The target was the iron-only hydrogenase system regulator from Clostridia.

Target sequence: MNIYVMGISVEKRSEFGPKVQEILTRHGDRIIARFGIHDAENGSGLITLNVRGEEKFMEELAEELSAIPTVTVKYMSLK

Starting nanobody (numbered sequentially along the chain): QVQLQQSGGGLVQAGGSLRLSCAASGRTSSIVSVGWFRQAPGKEREFVGGIRWRSGSTTYADSVRGRFTISRDDAKATVYLQMNSLKPEDTAVYYCATASSYTPFDSESLYDIWGQGTQVTVSS

Predicted complex (target, then binder):
Amino acid sequence: MNIYVMGISVEKRSEFGPKVQEILTRHGDRIIARFGIHDAENGSGLITLNVRGEEKFMEELAEELSAIPTVTVKYMSLK
Amino acid sequence: QVQLQQSGGGLVQAGGSLRLSCAASGRTSSIVSVGWFRQAPGKEREFVGGIRWRSGSTTYADSVRGRFTISRDDAKATVYLQMNSLKPEDTAVYYCATASSYTPFDSESLYDIWGQGTQVTVSS
């Protein structure tokens, strides 16, 4: 298992932010750290995670999150 | 930066087939997804299909599902759009585009690098 950093951007935070958080809570045993930053000027949010897992899990999580309108996801391995 | 060079296209009779190519160069390691879009004269650009670069996972618009197939050649850093059973309504300029993040496949505004476009004309 590796440690990843994942960044999540949500453009309509009040509408879609709760869905993002619901997904993250379901995988809470994998999430080592979770940081949220509000961009009130644009109505958006940024969430930064440290996640313990494997590449396949990270791909699946990124796909699940990015199915939500306005949500974009990037991740990278830290090892 | 990523550059995209499109090739293929042309005139084909209804029921025919064409293969479009989208060759990537530059910082291709930043590519997460490739999307195909098309625009007929006087119409809005619409999503055709897309592929995740690393996993090879694909999705298609309902209008082309079962007729179009997206594939990639890792050695050439190239994505293909195989178009079969072509119809006159498939006539359009076809664009490939790349995204450097996981986004909804059909979110046109989130693709940041675009190919030059390739004309496809399907005669009846």
């Amino acid at each position: 298992m590796n440690i990843y950093v994942m960044g999540i951007s949500v453009e309509k935070r009040s509408e879609f932010g709760p869905k993002v958080q619901e997904i993250l809570t379901r995988h809470g045993d994998r999430i080592i750290a979770r940081f949220g930053i509000h961009d009130a000027e644009n109505g958006s949010g940024l969430i930064t995670l440290n996640v313990r897992g494997e590449e396949k899990f990270m791909e699946e999580l990124a796909e699940e999150l990015s199915a939500i309108p306005t949500v974009t996801v990037k991740y990278m391995s830290l090892k | 930066q990523v550059q995209l060079q499109q090739s293929g296209g042309g005139l084909v009779q209804a029921g025919g087939s064409l293969r479009l190519s989208c060759a990537a160069s530059g910082r291709t390691s930043s590519i997460v997804s490739v999307g195909w879009f098309r625009q007929a004269p006087g119409k809005e650009r619409e999503f055709v299909g897309g592929i995740r670069w690393r996993s090879g996972s694909t999705t298609y618009a309902d209008s082309v599902r079962g007729r179009f197939t997206i594939s990639r050649d890792d050695a050439k850093a190239t994505v293909y759009l195989q178009m079969n059973s072509l119809k006159p309504e498939d006539t359009a300029v076809y664009y490939c585009a790349t995204a450097s993040s996981y986004t909804p496949f059909d979110s046109e505004s989130l693709y940041d690098i675009w190919g030059q476009g390739t004309q496809v004309t399907v005669s009846s």

All structures and effects on binding were computed, and none was measured.

## Step 1: P104T

P104, in the nanobody's CDR3, rested against S66 of a target helix and was mutated to threonine. The prediction was essentially unchanged, and proline was retained. T104 only grazed target S66 and A67, suggesting that the proline contact contributed little.

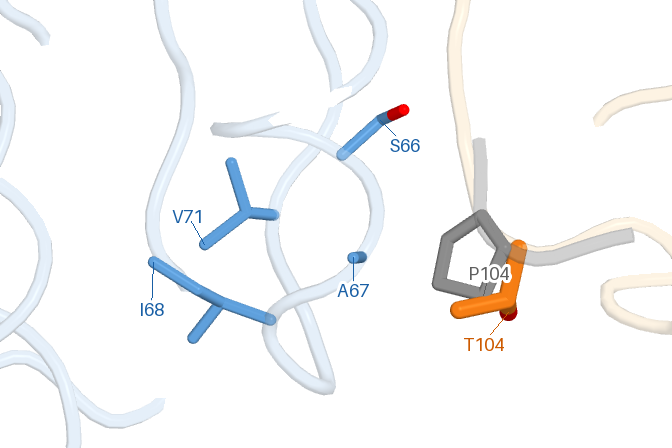
P104T beside target S66 and A67, with the old side chain in gray, the new one in orange and target residues in blue. Only one of the repeated predictions is pictured each time, with dashes for its possible hydrogen bonds; the description keeps to bonds found in a majority of the models.

## Step 2: Y102D

Aspartate replaced CDR3 residue Y102, which lay against target A62 and E63 on the helix and V73 and Y75 on a strand, forming a backbone-to-backbone hydrogen bond with V73. The modelled interface deteriorated sharply. No reliable binding geometry emerged, probably because a short acid covers little of this partly nonpolar surface and would repel E63.

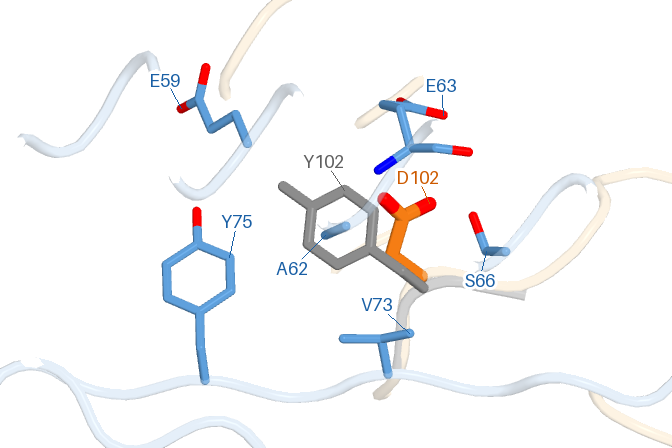
Y102D laid onto the earlier pose, with target A62, E63, V73 and Y75.

## Step 3: Y102K

The same tyrosine, spanning the target's helix and strand, was changed to lysine. This variant came out far behind in the prediction and could not be placed with confidence. A charge complementary to target E63 apparently could not replace the broad aromatic ring.

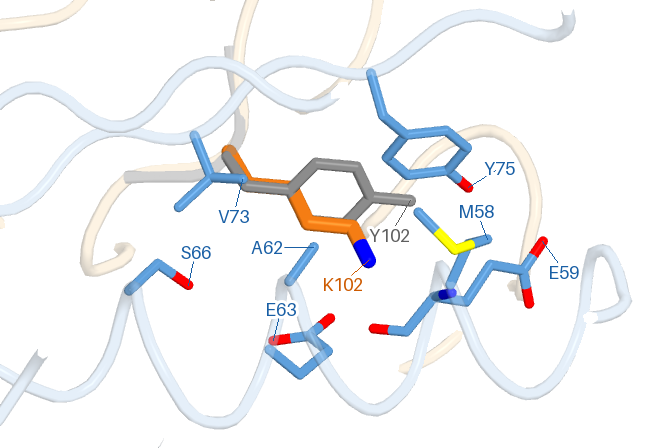
Y102K superimposed on the earlier pose, near target E59, E63 and Y75.

## Step 4: Y102V

Y102V put a small hydrophobic residue where the binder's ring had met target A62, E63, V73 and Y75. The result was a large deterioration of the modelled interface, with no dependable pose. Valine is probably too short to reach both helix and strand.

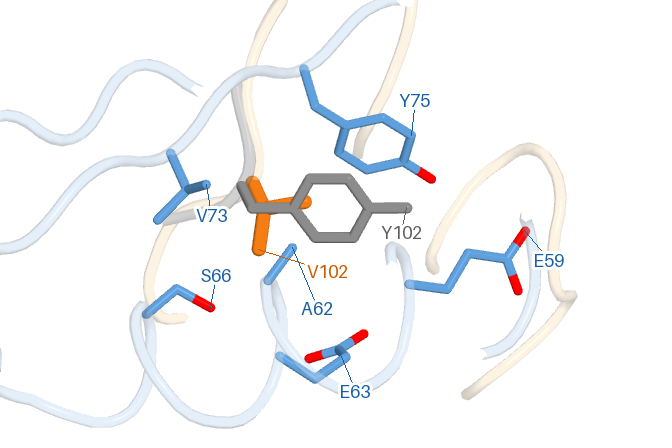
Y102V on the earlier pose, among target A62, E63, V73 and Y75.

## Step 5: S101R

S101 in CDR3, which sat against K74 of the target strand, became arginine. The mutant came out behind in the prediction, so serine stayed. Its placement was uncertain, but a long cation beside K74 could cause both crowding and repulsion.

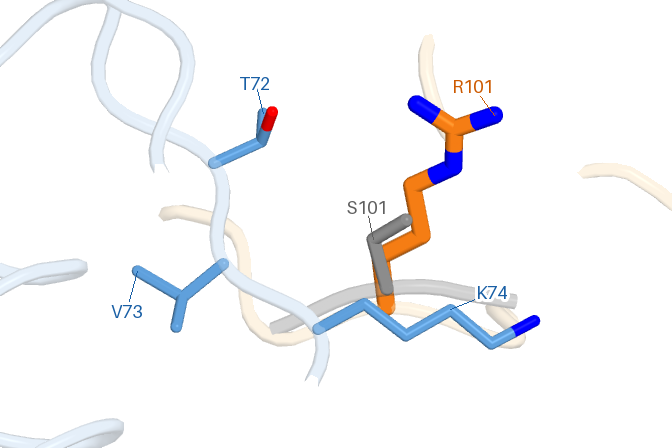
S101R alongside target T72, V73 and K74.

## Step 6: R52E

In CDR2, R52 lay against target E63, formed a salt bridge with it and hydrogen-bonded to target S66. On mutation to glutamate, the modelled interface deteriorated severely. No convincing pose remained, plausibly because attraction to E63 had turned into repulsion.

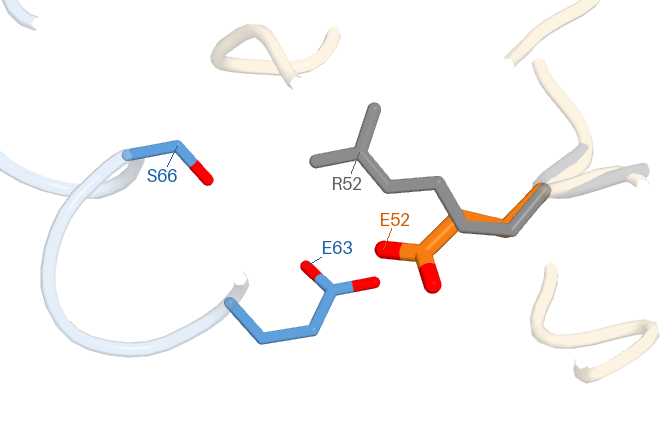
R52E overlaid on the earlier pose, with target E63 and S66.

## Step 7: S55A

Binder S55, a CDR2 residue in marginal contact with target E59, was trimmed to alanine. The variant came out about level in the prediction and was not adopted. A55 brushed E59 just as lightly, so the hydroxyl seemed dispensable in this setting.

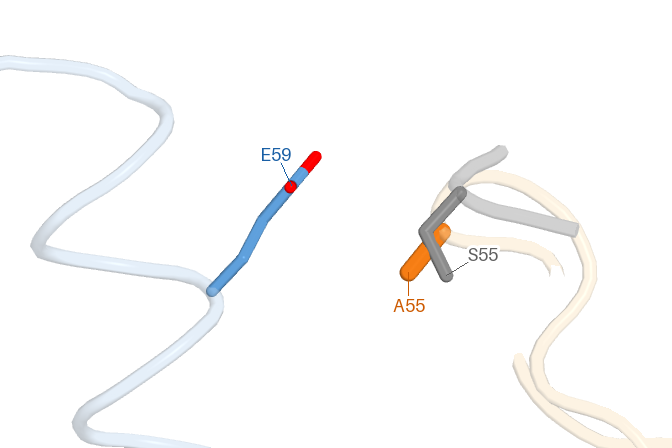
S55A near target E59.

## Step 8: S57K

Lysine was introduced at CDR2 position 57, where serine had no consistent contact with the target. The modelled interface improved, and S57K entered the working design. K57 lay against target E63 and formed a salt bridge with it; its length and charge likely let it engage an acid beyond the reach of serine.

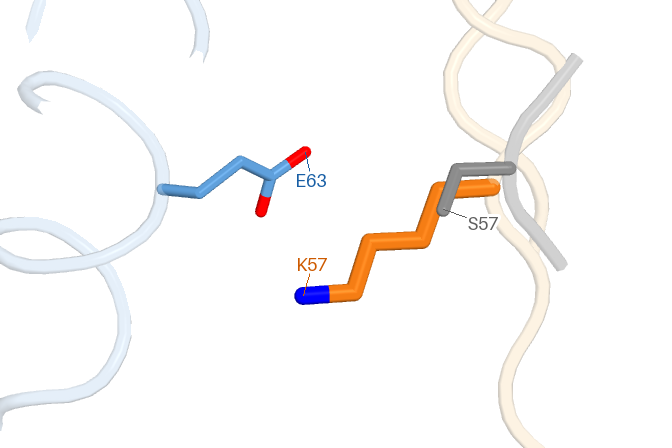
S57K with target E63.

## Step 9: S101R

S101R was tested again, now in the K57 background, where binder S101 only skimmed target T72, V73 and K74. It fell far behind the working design in the prediction and gave no trustworthy pose. Despite its light contacts, this position may have little room for a large side chain.

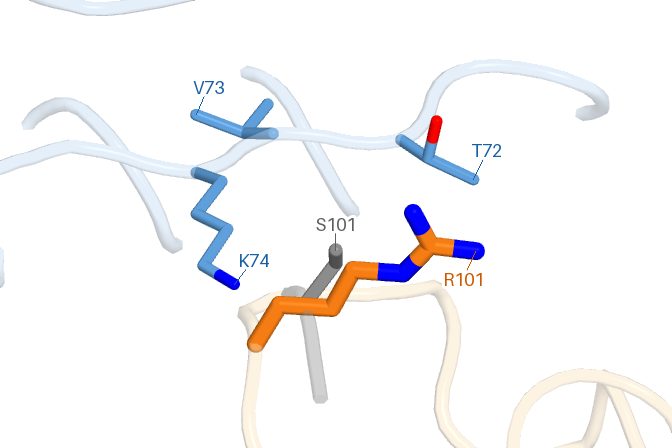
S101R next to target T72, V73 and K74.

## Step 10: S55T and L110G

S55T altered a CDR2 residue that grazed target E59 and E63, while L110G removed a CDR3 side chain resting on target T72. The modelled interface deteriorated, and both were discarded. T55 brushed only E59, G110 made no stable contact, and binder K57 lost its packing against E63. Either mutation could have been responsible.

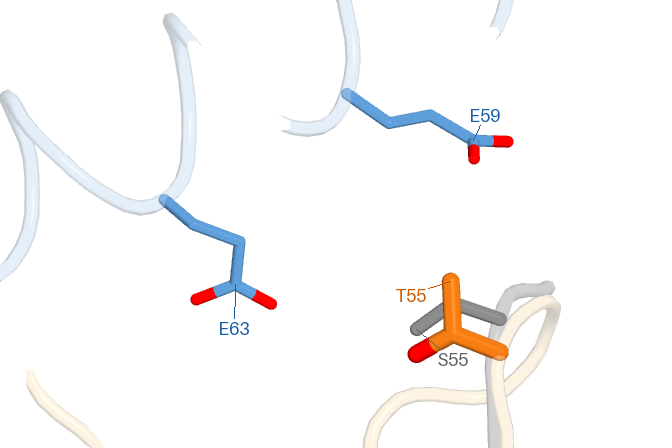
S55T beside target E59 and E63.

## Step 11: R52A and S101N

R52A removed the binder arginine that engaged target E63 and S66, and S101N enlarged the serine bordering target T72 to K74. Together they came out far behind in the prediction, without a reliable pose. Lost coverage of E63, crowding at the strand or both may have been the cause.

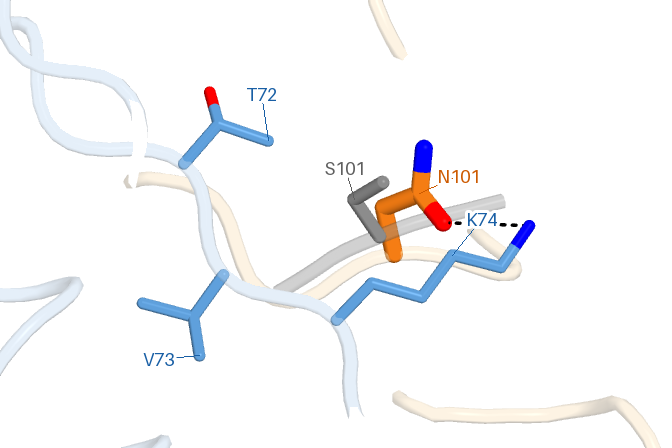
S101N with target T72, V73 and K74.

## Step 12: Y102T and L110K

Within CDR3, threonine replaced Y102, which bridged the target's helix and strand, and lysine replaced L110, which leaned on target T72. A steep deterioration of the modelled interface followed, leaving the pose unresolved. Earlier results at position 102 made loss of the ring a plausible cause, although neither mutation was isolated.

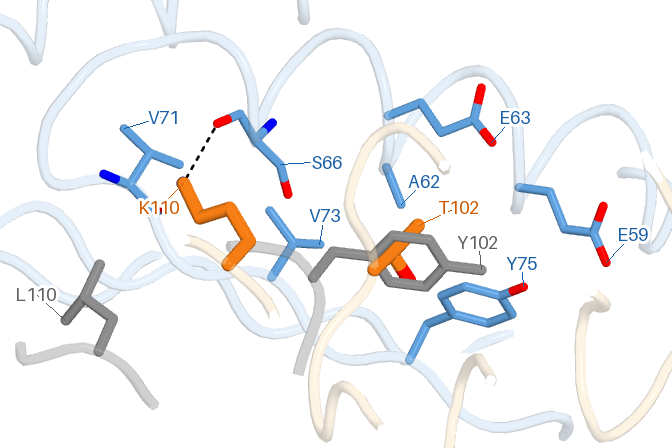
Y102T and L110K, with target A62, E63, V71, V73 and Y75.

## Step 13: Y102W

Tryptophan was substituted for binder Y102 at its site on target A62, E63, V73 and Y75. The variant came out behind in the prediction, and tyrosine was kept. W102 preserved all those contacts and the backbone hydrogen bond to V73, so the contacts did not explain the decline. The larger ring may have fitted less well.

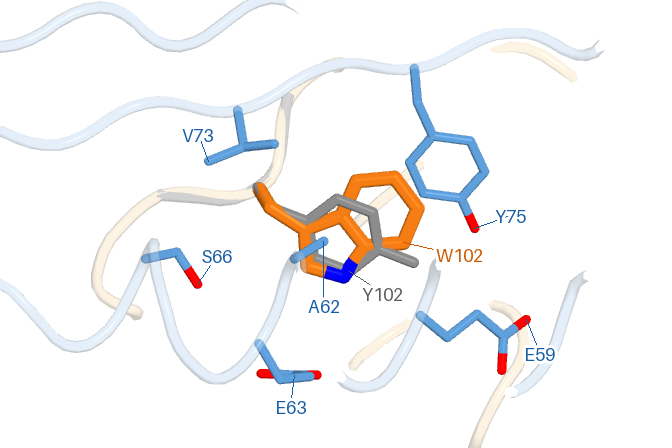
Y102W among target A62, E63, V73 and Y75.

## Step 14: S101Q and L110I

S101Q lengthened the binder residue skirting target T72 to K74, and L110I moved the branch point of the side chain on T72. The modelled interface deteriorated greatly, and no pose could be assigned with confidence. This was consistent with limited space at position 101, though isoleucine may also have contributed.

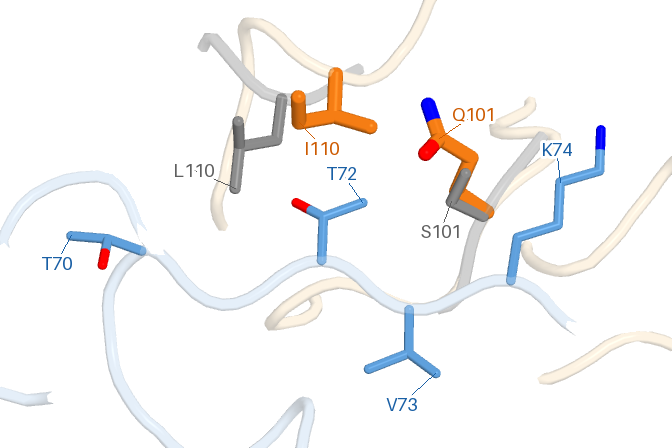
S101Q and L110I along target T70, T72, V73 and K74.

## Step 15: S101R and Y102M

Binder S101, at the edge of the target strand, became arginine, and Y102, which contacted both strand and helix, became methionine. In the prediction the pair came out far behind, with no well-defined placement. Arginine had already been unfavorable alone, so the effect of the flexible, nonaromatic methionine could not be judged.

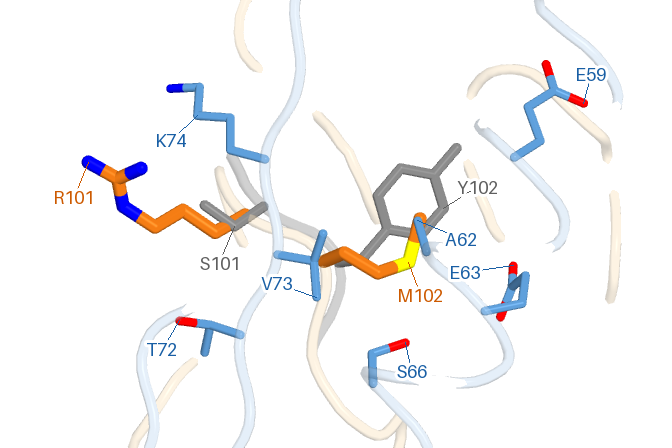
S101R and Y102M laid onto the earlier pose, near target A62, E63, V73 and K74.

## Step 16: R52W

Binder R52, with its salt bridge to target E63 and hydrogen bond to target S66, was exchanged for tryptophan. The mutant came out ahead in the prediction, and R52W joined S57K in the working design. W52 lay against E63 without either polar bond. Elsewhere in CDR2, R54 gained packing against target E59 and S55 a hydrogen bond to E63, while K57 lost its packing on E63. The broad indole may have reseated the loop on the helix, letting its neighbors compensate for the lost bonds.

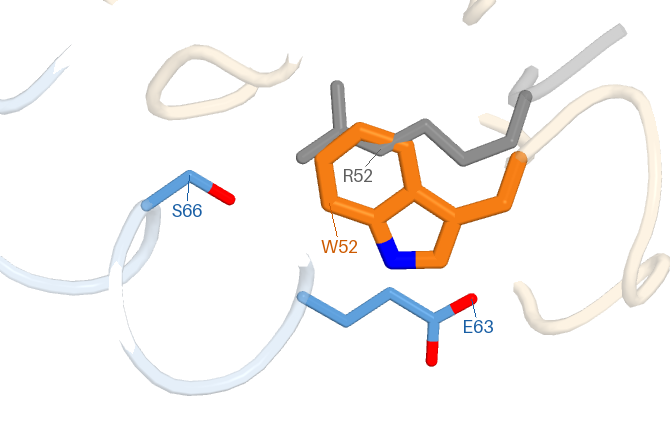
R52W with target E63 and S66.

## Step 17: Y102V

Y102V was repeated in the W52 background, where the binder tyrosine still met target A62, E63, V73 and Y75. Once more the modelled interface deteriorated sharply, and the pose was uncertain. The altered CDR2 apparently had not relieved the dependence on this ring.

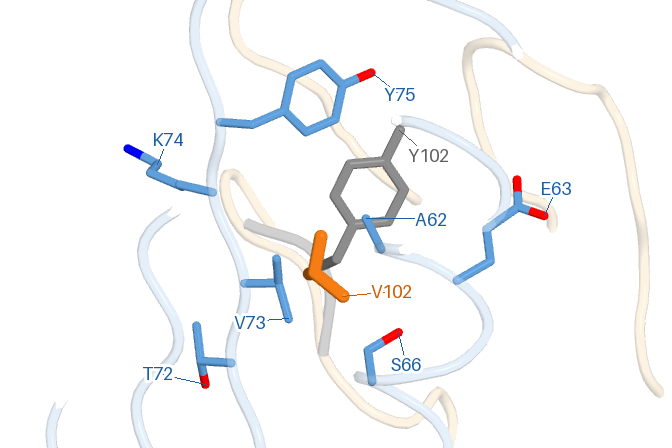
Y102V superimposed on the earlier pose, with target A62, E63, V73 and Y75.

## Step 18: T103I and L110K

Two CDR3 residues were mutated: T103, which grazed target S66, V71 and T72, to isoleucine, and L110, by now only brushing T72, to lysine. The modelled interface improved, and both entered the working design. I103 settled against T72, while K110 formed a salt bridge with target E11, lay against T70 and hydrogen-bonded to T72. Binder P104 lost its packing on S66. Firmer contacts around T72 likely outweighed that loss, but neither mutation could be credited alone. The result also pointed to Y102T as the likelier liability in step 12.

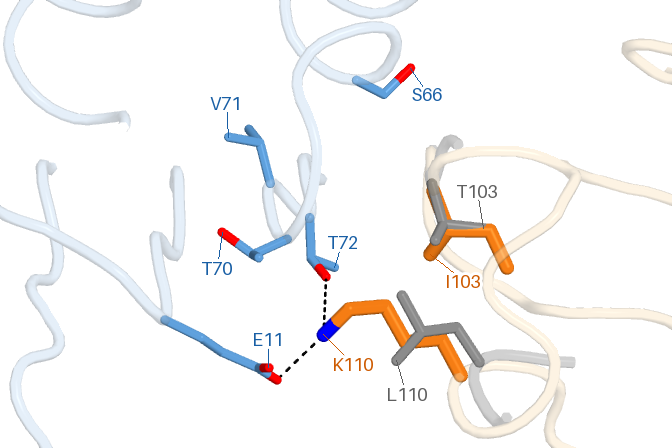
T103I and L110K with target E11, T70 and T72.

## Step 19: Y102S

Serine replaced binder Y102, still seated on target A62, E63, V73 and Y75. The variant came out far behind in the prediction and was dropped. No credible pose was found, suggesting that a hydroxyl without the ring could not hold this site.

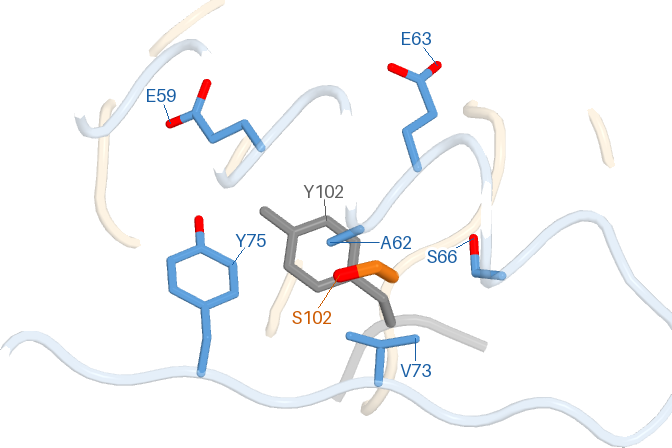
Y102S on the earlier pose, beside target A62, E63, V73 and Y75.

## The resulting design

The best design carried R52W, S57K, T103I and L110K. It came out far ahead of the starting nanobody in the prediction, with a confidently modelled interface.

Final sequence: QVQLQQSGGGLVQAGGSLRLSCAASGRTSSIVSVGWFRQAPGKEREFVGGIWWRSGKTTYADSVRGRFTISRDDAKATVYLQMNSLKPEDTAVYYCATASSYIPFDSESKYDIWGQGTQVTVSS

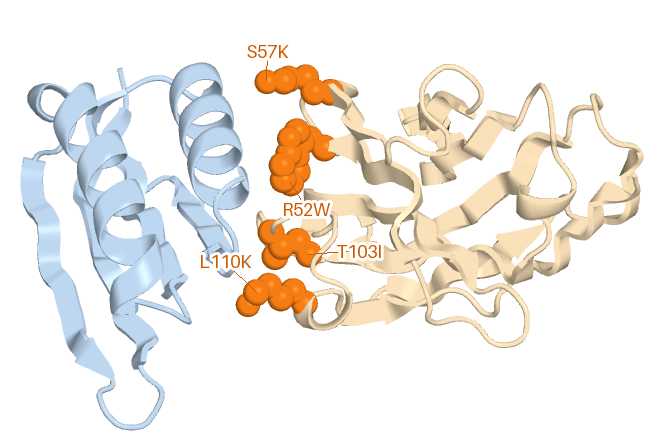
The whole final complex, with the target in pale blue, the binder in pale orange and the mutated side chains as orange spheres.

Against this target, the predictions favored tyrosine at binder position 102, covering target A62, E63, V73 and Y75 and pairing with the V73 backbone. Facing the acidic helix, they favored an aromatic residue accompanied by cations in CDR2. W52 rested on target E63, which also took a salt bridge from K57 and a hydrogen bond from S55, while R54 formed salt bridges with target E55 and E59. In CDR3, they favored the combination of hydrophobic I103 on target T72 and a long, positive K110 reaching target E11, T70 and T72, with P104 resting on target P69.

The predictions disfavored an acid at binder position 52 and every variant that replaced Y102, with tryptophan the least damaging. They also favored keeping position 101 small, although only arginine was tested there on its own.